The binder covers a largely helical surface of the DUF4878 domain-containing protein from a Solirubrobacterales bacterium and extends onto neighbouring strands, meeting both hydrophobic and charged side chains. It is an antibody Fv, and residues are numbered sequentially along each chain shown.

Target: MFSSVDKAMADGDFAGACARFSSHQQATIVAGANRAGIKVTACAGALSTLIKRTGITRAQLAQTFGGGAAPKVQAVSVHGNQATVTYTTSTQGRKYTETDALVRESGQWKADRVVKRDPSG

Starting design: VH: EVQLVESGGGLVKPGGSLRLSCAASGFTFSSYNMSWVRQTPEKRLEWVATISSDGSNKYFPDSVQGRFTISRDNAKNSLYLQMNSLRAEDTAVYYCAREDVEFGSAALDSWGQGTTVTVSS VL: DIVMTQTPLSLSVTPGQPASISCKSSQSDRWLMFLIFLNWYLQKPGQSPQLLIYLVSRRASGVPDRFSGSGSGTDFTLKISRVEAEDVGVYYCLQIVGDKETFGGGTKVEIK

A model of the two together, with the target as the first chain:
Amino acid sequence: MFSSVDKAMADGDFAGACARFSSHQQATIVAGANRAGIKVTACAGALSTLIKRTGITRAQLAQTFGGGAAPKVQAVSVHGNQATVTYTTSTQGRKYTETDALVRESGQWKADRVVKRDPSG
Amino acid sequence: EVQLVESGGGLVKPGGSLRLSCAASGFTFSSYNMSWVRQTPEKRLEWVATISSDGSNKYFPDSVQGRFTISRDNAKNSLYLQMNSLRAEDTAVYYCAREDVEFGSAALDSWGQGTTVTVSS
Amino acid sequence: DIVMTQTPLSLSVTPGQPASISCKSSQSDRWLMFLIFLNWYLQKPGQSPQLLIYLVSRRASGVPDRFSGSGSGTDFTLKISRVEAEDVGVYYCLQIVGDKETFGGGTKVEIK
Repeated sequence: MFSSVDKAMADGDFAGACARFSSHQQATIVAGANRAGIKVTACAGALSTLIKRTGITRAQLAQTFGGGAAPKVQAVSVHGNQATVTYTTSTQGRKYTETDALVRESGQWKADRVVKRDPSG
Repeated sequence: EVQLVESGGGLVKPGGSLRLSCAASGFTFSSYNMSWVRQTPEKRLEWVATISSDGSNKYFPDSVQGRFTISRDNAKNSLYLQMNSLRAEDTAVYYCAREDVEFGSAALDSWGQGTTVTVSS
Repeated sequence: DIVMTQTPLSLSVTPGQPASISCKSSQSDRWLMFLIFLNWYLQKPGQSPQLLIYLVSRRASGVPDRFSGSGSGTDFTLKISRVEAEDVGVYYCLQIVGDKETFGGGTKVEIK
């Protein structure tokens, strides 16, 4: 689940990434774009426009979100429609421990936010 | 020449209210987002509020949410901050600032001289 | 809440020497990285703050090229290649993430 967002981002599939975000995270992204003067109502359009202004190429985007080792889950906590997952991963050769918050919406678990991310090396 | 002139500061007791004004000139006021930023006696800068160019979006930190209201009158080139339920920690110099609209950088590219608000028994 | 940690708290610099100021963000949500804007401000003694750098590395109009900004993710740096007397004051970073803005605590720069 959590790696699906990263794969969508790495592929430039912003609609796919947004579909895996909670409604709360989608609203945060849309609000941030509107704060930046970008008139959008949808998460996918917000991401594509914001990323375009960074000048990042499709290859650089793939490198930023793709290519890590498979995440190694350390802990999972589930309470009703809310969950957290703590796992280790690597990005560009550095190891990180990350905790993500997830929410269940319409029977599907969605990525809500990254709660914590710490270097482990 | 961009000019921003704040007024309405003063001494007020805790729980009281105060309304700040900012008179703008030298630019097309209705084309710019506007912000209030305060500087505490300890010289910390704290963002207080932002209003979009047409007044349709308003943003606040949690510390003032529900107590402060931001508004603008584009016909009068004026920005306002209504402060209610004032606390000692609201004591500061309050600056009016213009937000650069280019690519939504949120860069505060012009600042007024500030007006002093003191909340004290 | 996002915390911006500025270091050092103060610098005492010989004229003509370089200076470096760091801001580190507690913002950990890497999926929001494209919503992050980082600006730098200088407040000279007795004056209002003035914009120096926006969008991490872009100099505001009239800012000398001895000022440069850099950084990414959570780590950002302002460098002054050769400090001059007019550069004295307090430097603040500002991070904007989504609909929230957070200033760093400030770095006082003095000439020794």

Every complex described here is a computed model, and every outcome is a prediction drawn from such models rather than a measurement. Each variant is built on and compared with the running best, initially the starting design.

What does light-chain M33->F do in CDR-L1?

It makes no appreciable difference in silico, and the starting design stays. Methionine lies against target T64 and F65, while phenylalanine keeps F65 and trades T64 for I56. Neighbouring light-chain F34 also switches partners, suggesting that hydrophobic contact is redistributed with no net gain.

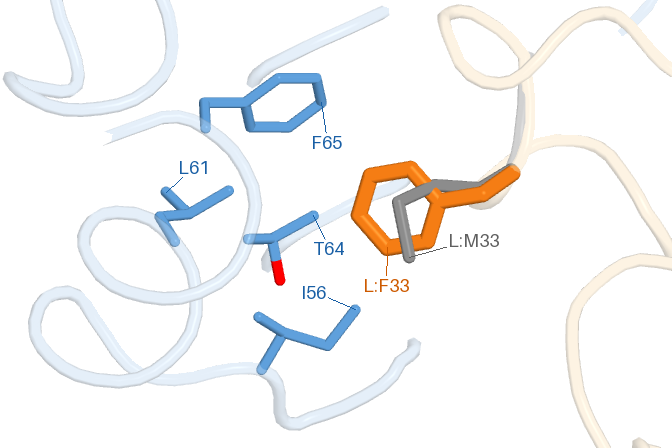
Light-chain M33->F is shown with the old side chain gray, the new one orange, and target I56, L61, T64 and F65 blue. Throughout, dashed lines are the polar contacts of just the one model drawn; the description keeps to bonds found in a majority of the models.

How does heavy-chain F103->M / light-chain F37->Y fare?

The variant is about level with the running best and is set aside. Heavy-chain F103 only grazes target R53, and methionine finds no lasting partner. Either ring at light-chain position 37 merely brushes the surface around target A36, so little seems to be at stake.

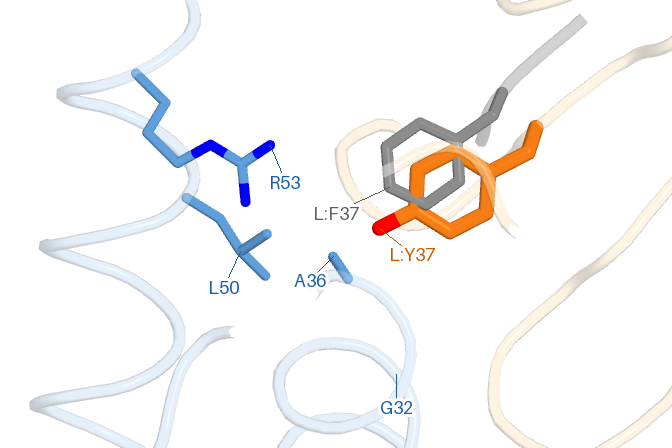
Light-chain F37->Y appears beside target G32, A36, L50 and R53.

What follows from heavy-chain T50->D / light-chain D29->N?

The modelled interface deteriorates. In CDR-H2, aspartate replaces threonine's hydrogen bond and packing against target R35 with a salt bridge. In CDR-L1, asparagine stays against target V114 but loses the hydrogen bonds to its backbone and to Q25, along with contact with R113. These losses may outweigh the new charge pair, though either mutation could be responsible.

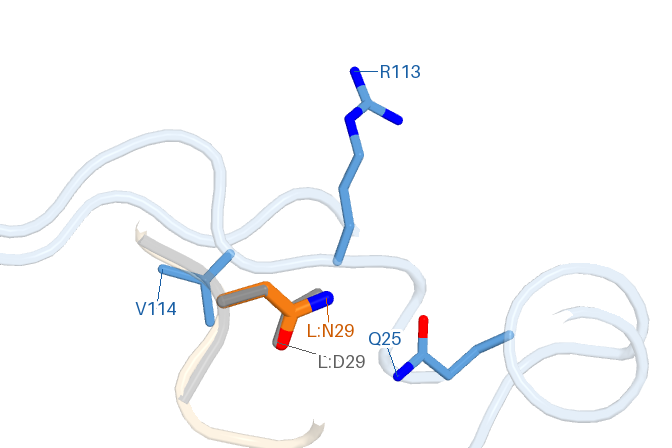
Light-chain D29->N is drawn with target Q25, R113 and V114.

How does light-chain R30->T / G98->R compare with the running best?

It underperforms in silico. Light-chain R30 forms salt bridges with target D6 and E98 and a hydrogen bond with Y87, despite the nearby positive charge of target R117. The short, neutral threonine engages only R117. The new CDR-L3 arginine rests on target T28, which apparently does not make up for leaving the acidic patch.

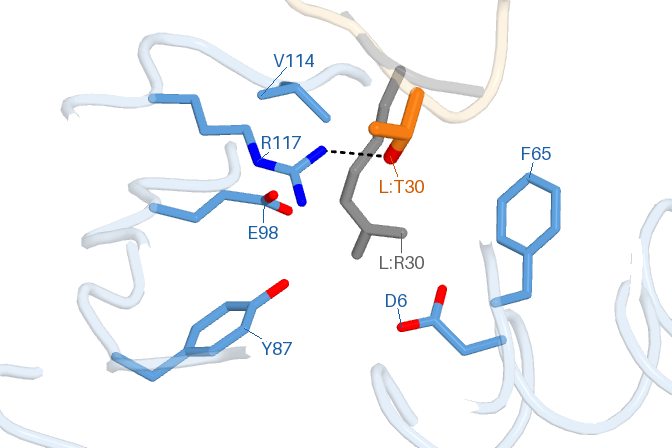
Target D6, Y87, E98 and R117 surround light-chain R30->T.

What happens with heavy-chain N33->W in CDR-H1?

The modelled interface improves, and this variant becomes the running best. Asparagine hardly reaches target R35, whereas tryptophan lies against both R35 and G37. A broad aromatic ring suits arginine's long side chain and flat charged tip, which plausibly explains the gain.

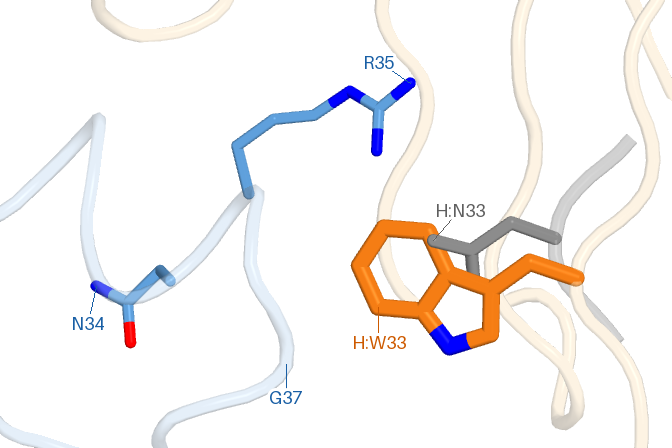
Heavy-chain N33->W is shown near target N34, R35 and G37.

With that tryptophan in place, what comes of heavy-chain V101->L / A106->P?

This CDR-H3 pair outperforms the running best in silico and is carried forward. Leucine contacts target A36 where valine met G37, and proline turns alanine's glancing approach to target R35 into packing. Light-chain S28 also gains a hydrogen bond to the backbone of target V114. A closer nonpolar fit or a stiffer loop may help, but the mutations' contributions cannot be separated.

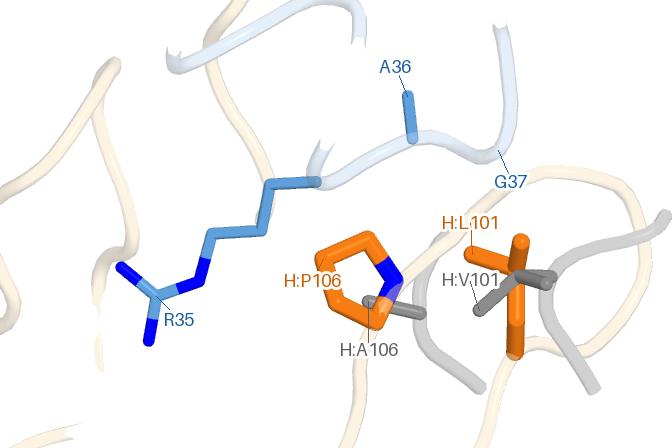
Heavy-chain V101->L / A106->P appears with target R35, A36 and G37.

What is the effect of heavy-chain E99->V / light-chain F34->L?

The modelled interface deteriorates sharply. Heavy-chain E99 forms a salt bridge with target R35, while the uncharged valine holds no stable contact. In the light chain, leucine keeps phenylalanine's contact with target F65 but exchanges I51 and T54 for I56. Both the lost charge pair and the altered packing could contribute.

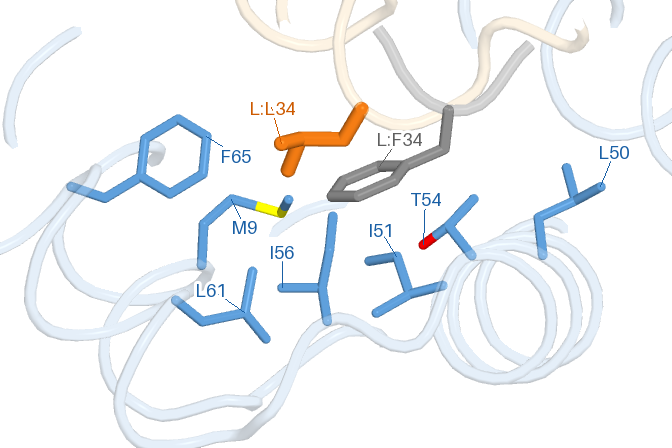
Light-chain F34->L is drawn among target residues including I51, T54, I56 and F65.

Does light-chain S28->N / K100->G change the prediction?

Not noticeably, so the running best stands. Asparagine remains against target K116 but gives up serine's hydrogen bonds to the backbone of V114 and V115, suggesting that these bonds are dispensable here. In CDR-L3, lysine and glycine alike only skim target R35.

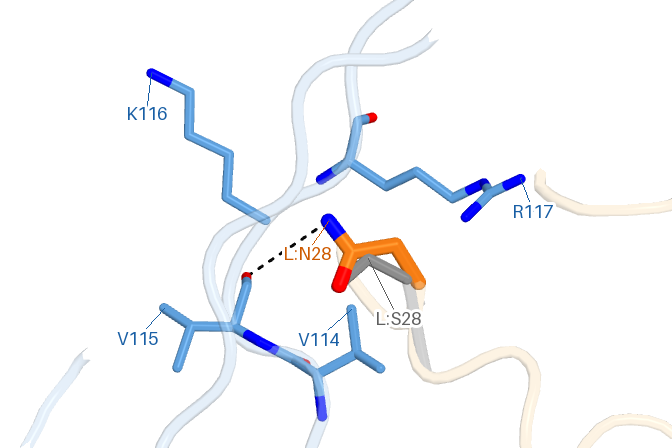
Light-chain S28->N is shown alongside target V114, V115, K116 and R117.

What does light-chain F34->L do on its own?

It underperforms in silico. Leucine settles among target L47, L50, I51 and I56, leaving T54 and F65, so the larger aromatic ring seems to span this hydrophobic patch better. The setback is smaller than when heavy-chain E99->V accompanies it, implying that removing the glutamate carries its own cost.

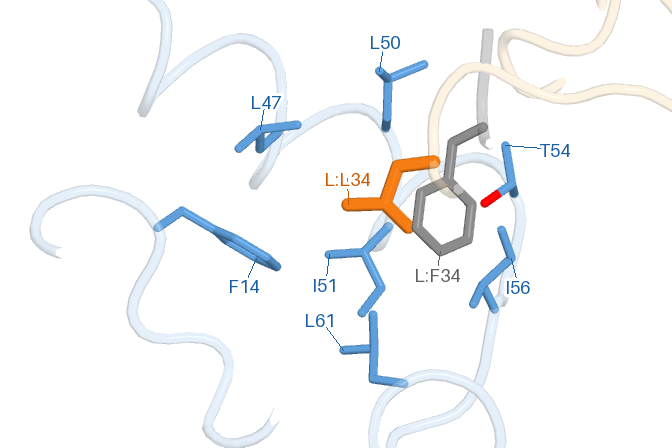
Light-chain F34->L appears amid target L47, L50, I51, T54 and I56.

Where does light-chain R30->L / L35->F leave the design?

The variant falls far behind the running best in silico. Leucine finds target F65 but cannot reproduce arginine's polar links to D6, E98 and Y87. Phenylalanine retains the old contacts with target I29, G32 and L50 and adds A33 and L47. Lost charge pairing is the likelier cause, although the bulkier ring may also be unwelcome.

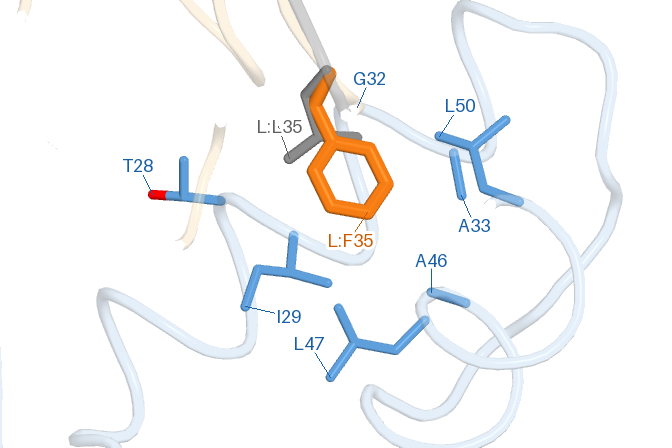
Light-chain L35->F is shown against target I29, G32, A33, L47 and L50.

How does the complex respond to heavy-chain L101->Y / light-chain R30->S?

Its modelled interface deteriorates severely. Tyrosine preserves leucine's contact with target A36 while adding packing and a backbone hydrogen bond at R35. Serine, however, loses the links to target D6, E98 and Y87. Every replacement of light-chain R30 accompanies a decline, which points to the arginine's importance, though it is never changed alone.

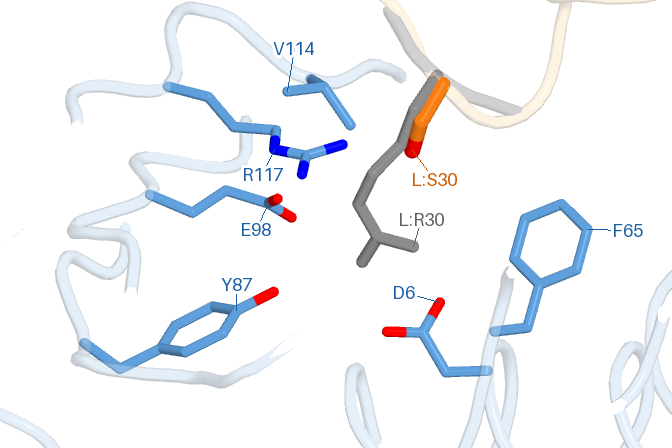
Light-chain R30->S is drawn with target D6, F65, Y87, E98, V114 and R117.

What results from combining light-chain F34->L / F37->Y?

The combination underperforms in silico. Leucine again leaves target T54 and F65, this time lying against L50, I51 and I56. Light-chain F37 rests on target A36 in the running best, but tyrosine makes only fleeting contact there. Since the leucine alone gives a similar result, it may account for the decline.

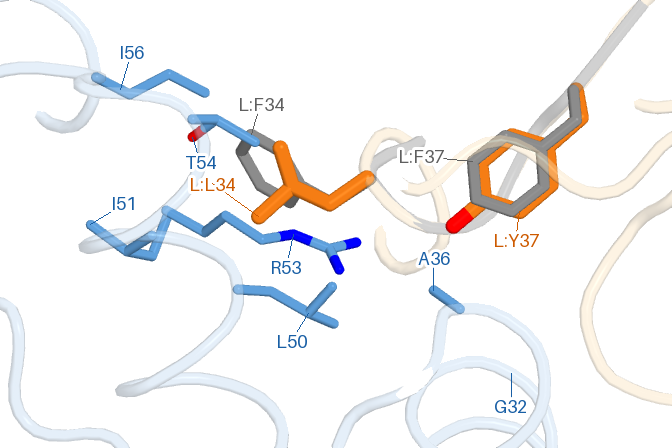
Light-chain F34->L / F37->Y appears near target A36, L50, I51, T54 and I56.

How does heavy-chain W33->D / light-chain L32->H perform?

It underperforms by a wide margin in silico. Aspartate surrenders tryptophan's packing against target N34 and R35, scarcely reaching the arginine despite its opposite charge. Histidine keeps leucine's contacts with target Q25 and T28 and adds a hydrogen bond to Q25. Given tryptophan's earlier benefit, its removal is the more probable cause.

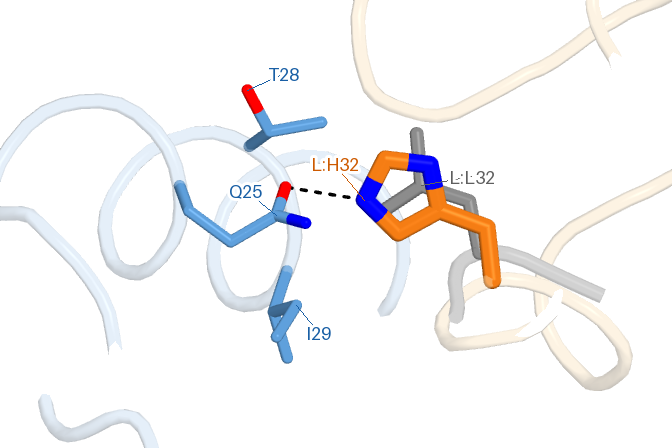
Target Q25, T28 and I29 are shown around light-chain L32->H.

What does heavy-chain G104->E bring to CDR-H3?

The modelled interface deteriorates. Glycine lies at the fringe of target A36 and R53, and glutamate gains packing and a salt bridge with R53, so the local contacts do not explain the result. Elsewhere, heavy-chain T50 loses its hydrogen bond to target R35 and light-chain I96 loses its packing there, perhaps because replacing a flexible glycine shifts the fit.

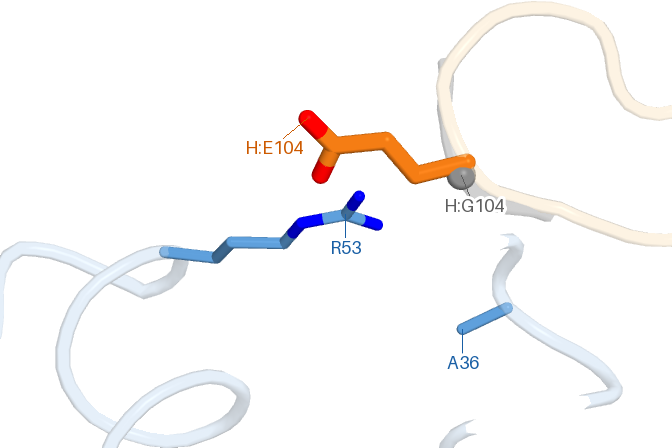
Heavy-chain G104->E is drawn beside target A36 and R53.

How does heavy-chain L101->F / light-chain E101->T turn out?

The prediction is essentially unchanged, and neither mutation is kept. Phenylalanine maintains contact with target A36 and extends to G37, while threonine gives up glutamate's salt bridge with target R35. Either the effects offset each other or this light-chain salt bridge matters little.

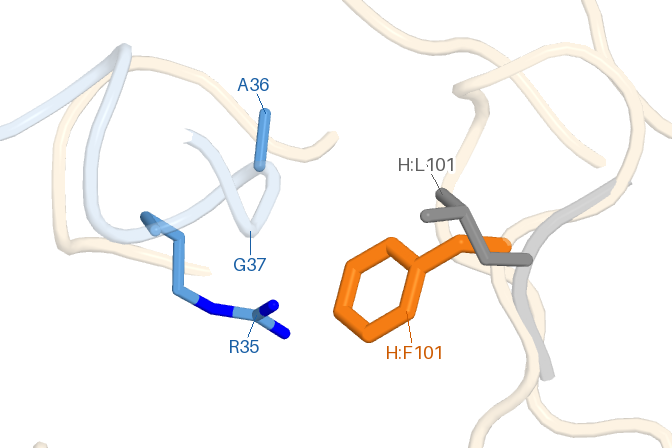
Heavy-chain L101->F is shown with target R35, A36 and G37, the old binder overlaid on the new pose.

What happens with heavy-chain N57->L / light-chain G98->A?

The variant outperforms the running best in silico and replaces it. In CDR-H2, leucine reaches target N34, where asparagine had no consistent partner. In CDR-L3, alanine's methyl group sits against target T28, which glycine only grazed. Heavy-chain Y59 also gains a hydrogen bond to the backbone of target A31, and light-chain D99 packs against that residue. Filling small gaps probably helps, though neither mutation can be credited alone.

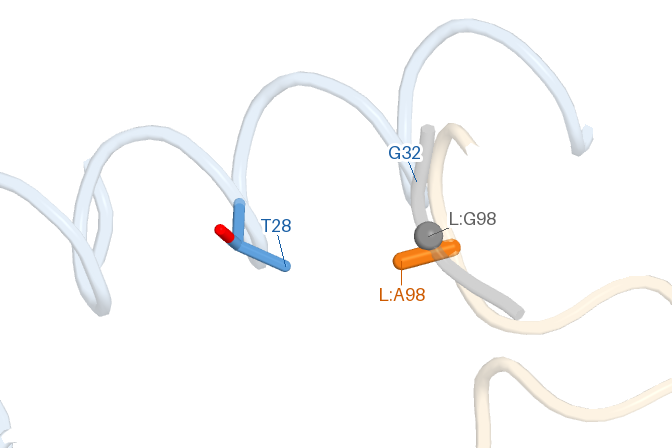
Light-chain G98->A appears next to target T28 and G32.

This variant is the overall best, combining heavy-chain N33->W / N57->L / V101->L / A106->P with light-chain G98->A. It far outperforms the starting design in silico, and its interface is predicted with confidence.

Final design: VH: EVQLVESGGGLVKPGGSLRLSCAASGFTFSSYWMSWVRQTPEKRLEWVATISSDGSLKYFPDSVQGRFTISRDNAKNSLYLQMNSLRAEDTAVYYCAREDLEFGSPALDSWGQGTTVTVSS VL: DIVMTQTPLSLSVTPGQPASISCKSSQSDRWLMFLIFLNWYLQKPGQSPQLLIYLVSRRASGVPDRFSGSGSGTDFTLKISRVEAEDVGVYYCLQIVADKETFGGGTKVEIK

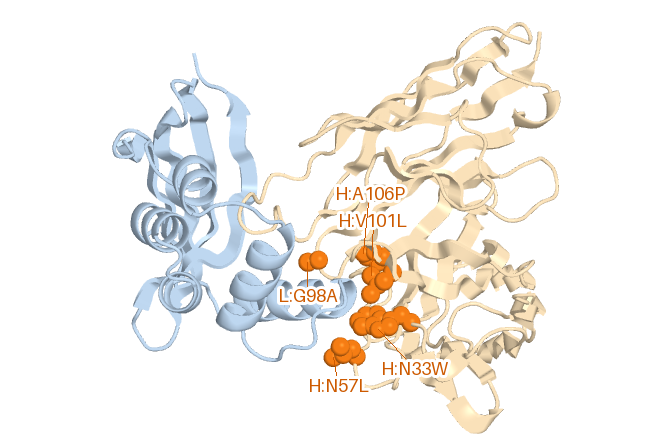
The whole final complex shows the target in pale blue, the binder in pale orange, and side chains that differ from the start as orange spheres.

The predictions favor a binder that surrounds target R35 with both charge and packing. Heavy-chain E99 supplies an acidic partner, T50 a hydrogen bond, W33 a broad aromatic face and P106 a compact nonpolar ring. Nearby, they favor nonpolar side chains at heavy-chain positions 57 and 101 and a small one at light-chain position 98, against target N34, A36 and T28 respectively, although these gains all come from paired mutations.

In light-chain CDR-L1, the predictions favor keeping arginine at position 30 for target D6 and E98, and phenylalanine at position 34 for the patch around target I51 and F65. Light-chain D29 and the hydrophobic W31 and L35 also line the interface, but their individual contributions are untested. The changes to avoid are those that remove the charge of light-chain R30 or heavy-chain E99, shrink the aromatic side chains of heavy-chain W33 or light-chain F34, or add a salt bridge at the expense of existing contacts, as heavy-chain G104->E does.